# Tuning a nanobody against a putative pterin-4-alpha-carbinolamine dehydratase

The target, a putative pterin-4-alpha-carbinolamine dehydratase from Ulvibacterium: MEKLSERTITERLEKFERWQYKDGAIEANFTFKDFREAFSMMTHIAFECEAHNHHPDWTNVYNSLKIRLNTHDAGGVTEKDFQLAHSIEEIIL

The starting nanobody: QVQLQESGGGLVQAGGSLRLSCAASGRTFSIDAMGWFRQAPGTEREFVAAILWSDDITYYADSVKGRFTISIDKAKNTVYLQMNSLKPEDTAVYYCAALSFDRYGGFEAYWGQGTQVTVSS

Predicted starting complex, target first:
């Protein structure tokens, strides 16, 4: 899997309004009603990550979830990151 | 280490019902969620349903909502999948999965061996 150019990433992000390219990853922040809802969403997303065999770097603080996606083996953002981002949005939004 | 054992698969006519079971066992048991996946030949593995162990909150794939019900028996460390109104498209190997979160935002999944469900016309 080859990393995408910054131009390609920027073009793809035009359809991902909640995501931005930052420090070698695409990143989004989501806020939920409370911790229970945030954890429930993380659980659903975790099972989806297992289906993709691709995992985020993420941080949960109470009702807030920051998700960062990149592909370590490729040294940057790849198509796998966008595929997972799409699935995550289908779960949350 | 957690071990998962599925049971209850088999052959059923379209419109019929089937109940899958998955018993969890192991020396240390800190499971946060359990769920079911399925895979038909030549396809990618597909999420079916999941349930939070402590709160009984459930999630379903759109393709099974209203027909399948996930539940748990905490005393038996067992998750169930009640499958009603079965369709030939539900034919697949069904895998039980368990999920454990760590303190750093990571998680680990454990998988069963799978049980075949075949729905005939």
């Amino acid at each position: 899997m080859e990393k995408l150019s910054e131009r390609t990433i920027t073009e793809r992000l035009e359809k991902f309004e909640r995501w931005q390219y930052k420090d070698g990853a695409i990143e989004a922040n989501f806020t939920f009603k409370d911790f229970r809802e945030a954890f429930s969403m993380m659980t659903h997303i975790a099972f989806e990550c297992e289906a993709h065999n691709h995992h985020p770097d993420w941080t949960n603080v109470y009702n807030s979830l920051k998700i960062r996606l990149n592909t370590h083996d490729a040294g940057g953002v790849t198509e796998k990151d966008f595929q997972l981002a799409h699935s995550i949005e289908e779960i949350i939004l | 280490q957690v071990q998962l054992q599925e049971s209850g698969g088999g052959l059923v006519q379209a419109g019929g019902s089937l109940r899958l079971s998955c018993a969890a066992s192991g020396r240390t048991f800190s499971i946060d969620a359990m769920g079911w996946f399925r895979q038909a030949p030549g396809t990618e593995r597909e999420f079916v349903a999941a349930i939070l162990w402590s709160d009984d909150i459930t999630y379903y794939a759109d393709s099974v909502k209203g027909r399948f019900t996930i539940s748990i028996d905490k005393a038996k460390n067992t998750v169930y999948l009640q499958m009603n109104s079965l369709k030939p498209e539900d034919t697949a190997v069904y895998y039980c999965a368990a999920l454990s979160f760590d303190r750093y935002g990571g998680f680990e999944a454990y998988w069963g061996q799978g049980t075949q469900v075949t729905v005939s016309s």

The site is mostly a helical stretch of the target from R36 to A51, joined by H55 and P56 in a loop and W58 and N60 on a strand. Target F39, A46, F47 and W58 offer nonpolar surface, with charged R36 and E50 toward either end of the helix. The nanobody's CDR2 loop lies near target R36 and S40, CDR3 reaches across the helix to target W58, and residues from the framework and all three CDRs surround target F47.

Numbering is sequential along each chain and follows no antibody scheme. Each variant is built on the best design so far, called the template, and compared with it. All structures and rankings here come from computer prediction, and none from experiment.

1. G35E and D55I change CDR1 and CDR2 together. Binder G35 only grazes target F47, while binder D55 forms a salt bridge with target R36. The variant ranks far lower than the template, and its position on the target cannot be predicted reliably. A charge beside a nonpolar ring and the loss of a salt bridge are both plausible costs, but their shares cannot be separated.

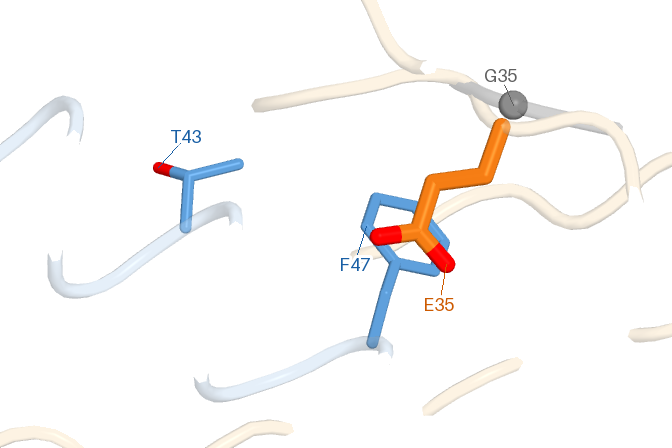
G35E laid onto the template's pose, with the old residue in gray, the new side chain in orange, and target T43 and F47 in blue. Each close-up shows one of several predicted models, with close polar atoms joined by dashes; the text follows the consensus of the predictions, so the two can differ.

2. G105S adds a small polar side chain to a CDR3 glycine whose backbone hydrogen-bonds to target W58. This one ranks lower. The modelled complex is too uncertain to show why, though a hydroxyl may be a poor match for the largely nonpolar surroundings.

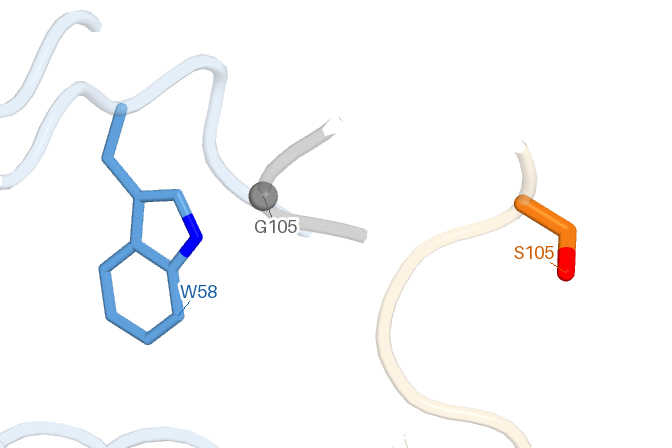
G105S laid onto the template's pose, beside target W58.

3. D32F in CDR1 and F101L in CDR3 alter two residues that lie against target F39, with binder F101 also covering target T43 and A46. The pair ranks lower and yields no dependable arrangement. Leucine may cover the helix less well than a ring, or the new phenylalanine may crowd it.

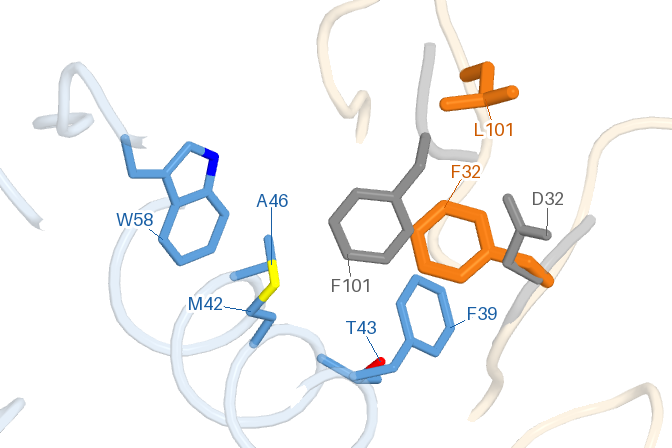
F101L and D32F, with target F39, M42, T43, A46 and W58.

4. D56G removes a CDR2 side chain with no lasting target contact, and F107W enlarges a CDR3 ring that rests on target A46, E50, H55 and W58. The variant ranks higher, and both mutations enter the template. Binder W107 keeps the packing on target A46, H55 and W58, reaches C49 and hydrogen-bonds to E50. A broader ring with an NH donor seems to suit this partly polar patch. Binder G56 stays out of contact, although an indirect contribution remains possible.

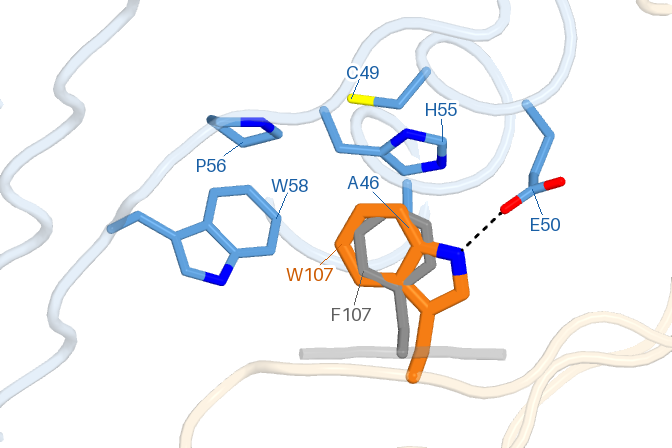
F107W among target A46, C49, E50, H55, P56 and W58.

5. D55V replaces the binder's salt-bridge partner for target R36, and L99V shortens a CDR3 leucine that touches target A46 and F47. Together they rank lower. Binder V55 merely brushes target R36, and binder V99 keeps target F47 but loses A46. Elsewhere, binder F101 gains target M42 and binder W107 gains target P56, apparently too little to offset the lost charge pair and shorter reach.

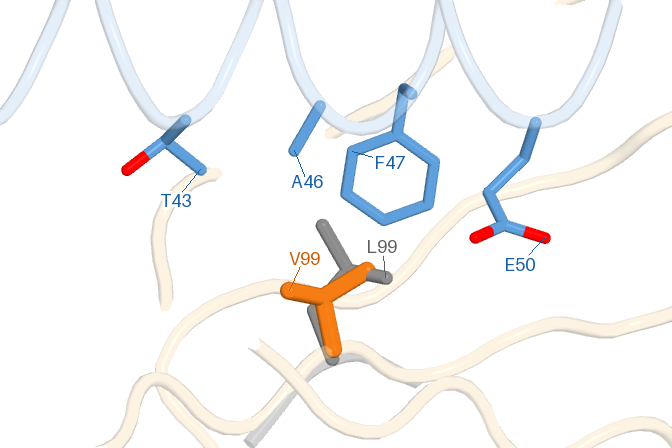
L99V, with target T43, A46, F47 and E50.

6. M34V and G35W change neighboring CDR1 residues, each in faint contact with target F47. The result ranks far lower, with no trustworthy placement on the target. Both tryptophan and the earlier glutamate add bulk at binder position 35, perhaps taking space that the target's ring needs, but each comes with a second mutation.

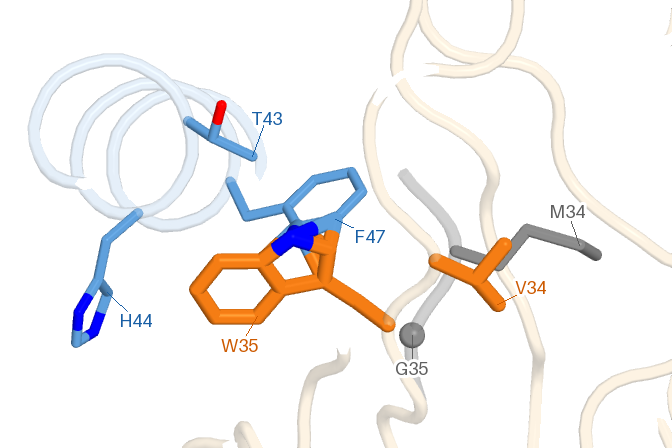
G35W and M34V, with target T43, H44 and F47.

7. G105D puts an acid at the binder glycine that bonds to target W58 through its backbone. It ranks far lower than the template. No reliable structure emerges, so the cause is a guess: a short, charged side chain may be costly to take out of water here, more so than serine.

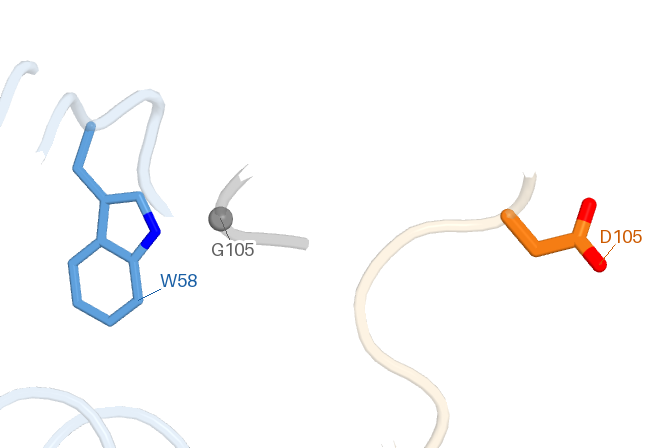
G105D overlaid on the template's pose, next to target W58.

8. F101E and W107L replace two CDR3 rings. Binder F101 covers target F39, T43 and A46, while binder W107 sits against target A46, C49, H55 and W58 and bonds to E50. The ranking falls far lower, and the predicted docking is uncertain. A charge on a mostly nonpolar patch could be responsible, as could the smaller side chain at 107.

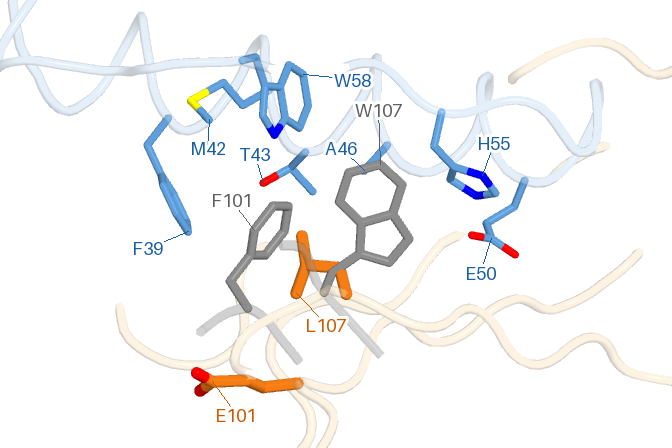
W107L and F101E, with target F39, M42, T43, A46, E50, H55 and W58.

9. Y59L changes a CDR2 tyrosine that hydrogen-bonds to target S40 and leans on H44, and F101V removes the binder ring over target F39, T43 and A46. This variant ranks lower. Binder L59 has no consistent contact, while V101 keeps target F39 and T43 and trades A46 for W58. The backbone bond to target W58 passes from binder G105 to D102, binder D55 bonds to target S40, and binder R103 meets target F35. The rearrangement seems not to replace what the rings provide.

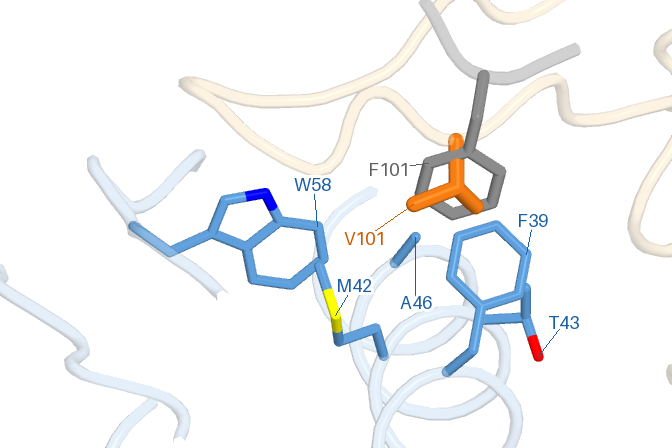
F101V, with target F39, M42, T43, A46 and W58.

10. F29S alters a CDR1 residue with no stable target contact, and Y104F takes the hydroxyl off a CDR3 residue that just skims target W58. The variant ranks about level with the template, which is kept. Neither new residue holds a contact, suggesting that these side chains matter little to the interface.

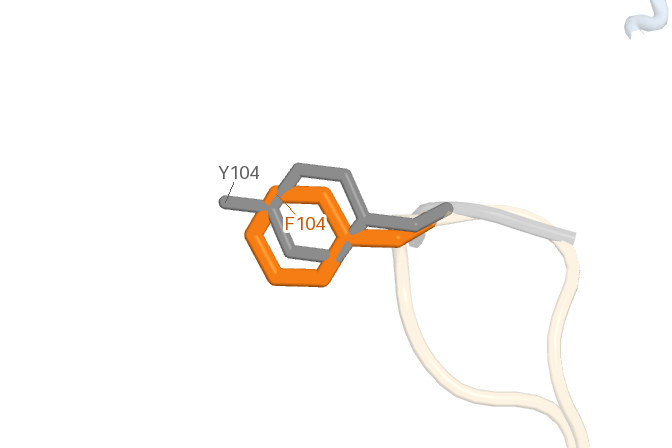
Y104F, with no target residue close enough to draw.

11. W107L, now alone, swaps out the binder tryptophan that contacts target A46, C49, E50, H55 and W58. It ranks far lower, and the complex cannot be modelled with confidence. Leucine has neither the broad face nor the hydrogen-bond donor, which probably explains the drop. This mutation could account for variant 8 by itself, so the cost of F101E remains unknown.

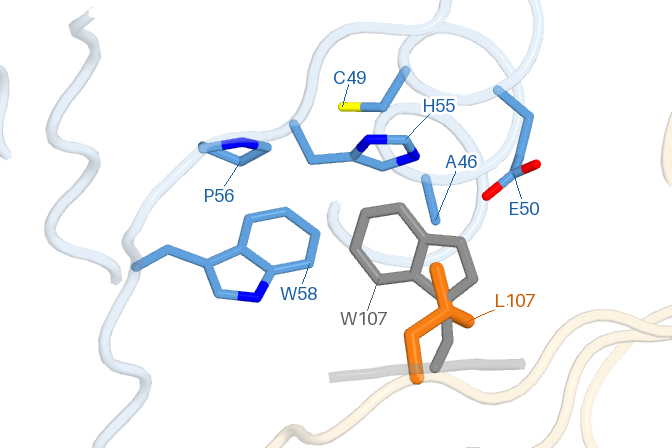
W107L among target A46, C49, E50, H55, P56 and W58.

12. Y59S keeps a hydroxyl but removes the ring of the binder tyrosine that packs against target H44 and bonds to S40, including its backbone. The change ranks lower. Binder S59 loses those bonds and scarcely reaches target H44. The ring likely serves both as packing surface and as a spacer that carries the hydroxyl to the helix.

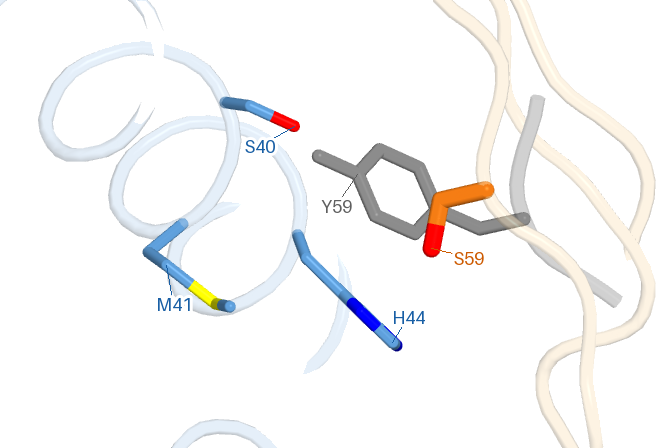
Y59S, with target S40, M41 and H44.

13. L52F enlarges a CDR2 leucine lying on target S40 and T43, and R103G strips the side chain from a CDR3 residue with no persistent contact. The combination ranks lower. Binder F52 touches the same residues and G103 gains nothing, so the contacts do not explain the result.

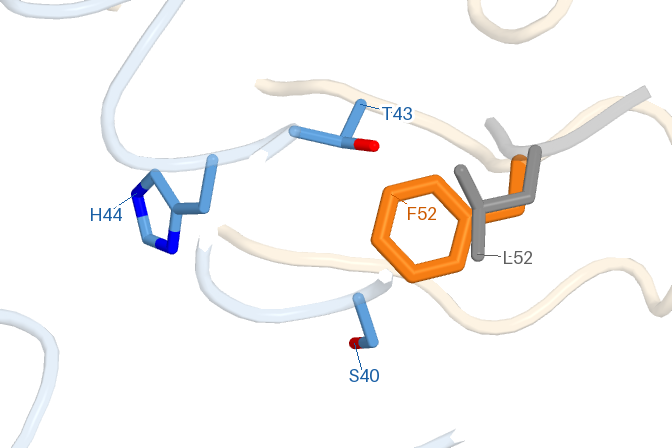
L52F, with target S40, T43 and H44.

14. L99Y and F101Y put tyrosines at two CDR3 positions, the first resting on target A46 and F47 and the second on target F39, T43 and A46. The variant ranks far lower and has no well-defined position on the target. Extra bulk at 99, or a buried hydroxyl without a partner at either position, could disturb the fit against the helix.

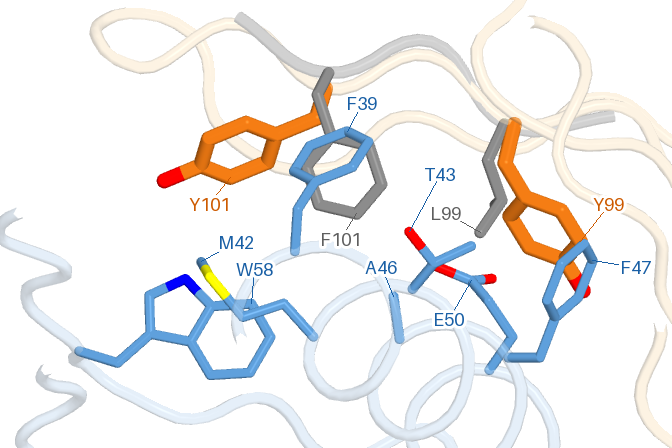
L99Y and F101Y laid onto the template's pose, with target F39, M42, T43, A46, F47, E50 and W58.

15. S100T adds a methyl group to a CDR3 serine that has no regular contact with the target. It ranks higher and joins the template. Binder T100 makes no regular contact either, so the interface offers no direct explanation. A branched side chain might steady the loop between binder L99 and F101.

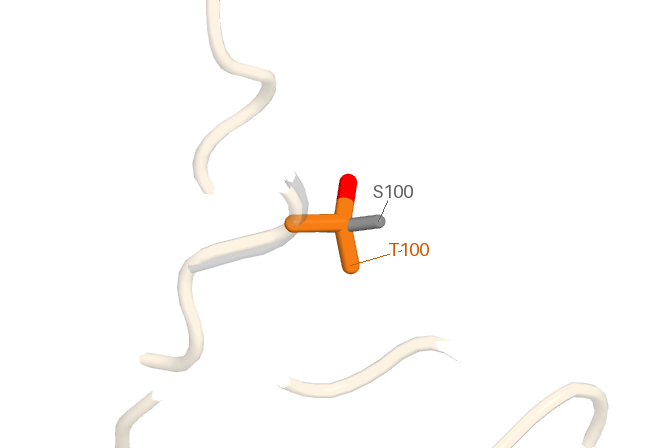
S100T, with no target residue near enough to draw.

16. G105M and G106N give side chains to adjacent CDR3 glycines, the first bonded through its backbone to target W58 and the second without a lasting contact. The pair ranks higher, and both are kept. Binder M105 retains the backbone bond and adds packing against target F39, M42 and N60, while binder N106 only brushes target W58. A long, flexible, nonpolar side chain may suit this surface in a way that serine and aspartate do not, although no variant separates the two mutations.

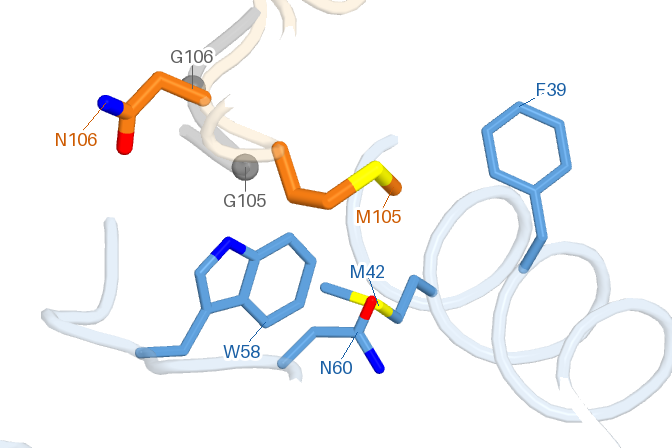
G105M and G106N, with target F39, M42, W58 and N60.

The best design overall is variant 16: QVQLQESGGGLVQAGGSLRLSCAASGRTFSIDAMGWFRQAPGTEREFVAAILWSDGITYYADSVKGRFTISIDKAKNTVYLQMNSLKPEDTAVYYCAALTFDRYMNWEAYWGQGTQVTVSS

It carries D56G, S100T, G105M, G106N and F107W, ranks far higher than the starting nanobody, and has a confidently predicted interface.

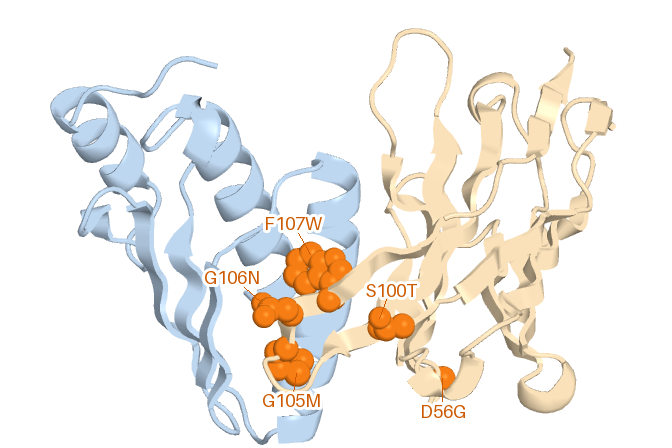
The final complex, with the target in pale blue, the binder in pale orange, and side chains that differ from the start as orange spheres.

Against this target, the predictions favor a CDR3 that lays nonpolar side chains across the helix and the nearby strand. The clearest preference is for a large aromatic at binder position 107, where tryptophan packs among target A46, C49, H55, P56 and W58 and bonds to E50. The best design also keeps binder L99 and F101 on the helix, threonine between them, and methionine at 105 reaching target F39 and M42 with its backbone bond to W58 intact.

Outside CDR3, the predictions favor binder Y59 for its reach to target S40 and H44. They appear to favor binder D55 opposite target R36 too, though it is only ever changed in pairs. Binder A33, F37, F47 and A50 enclose target F47, and binder A109 and W111 meet target E50, but none of these is varied.

The changes to avoid in the binder are leucine at 107, serine at 59, and short polar or acidic residues at 105. Paired mutations argue, less firmly, against bulk at 35 or 52 and against shrinking 99 and 101 or making them more polar.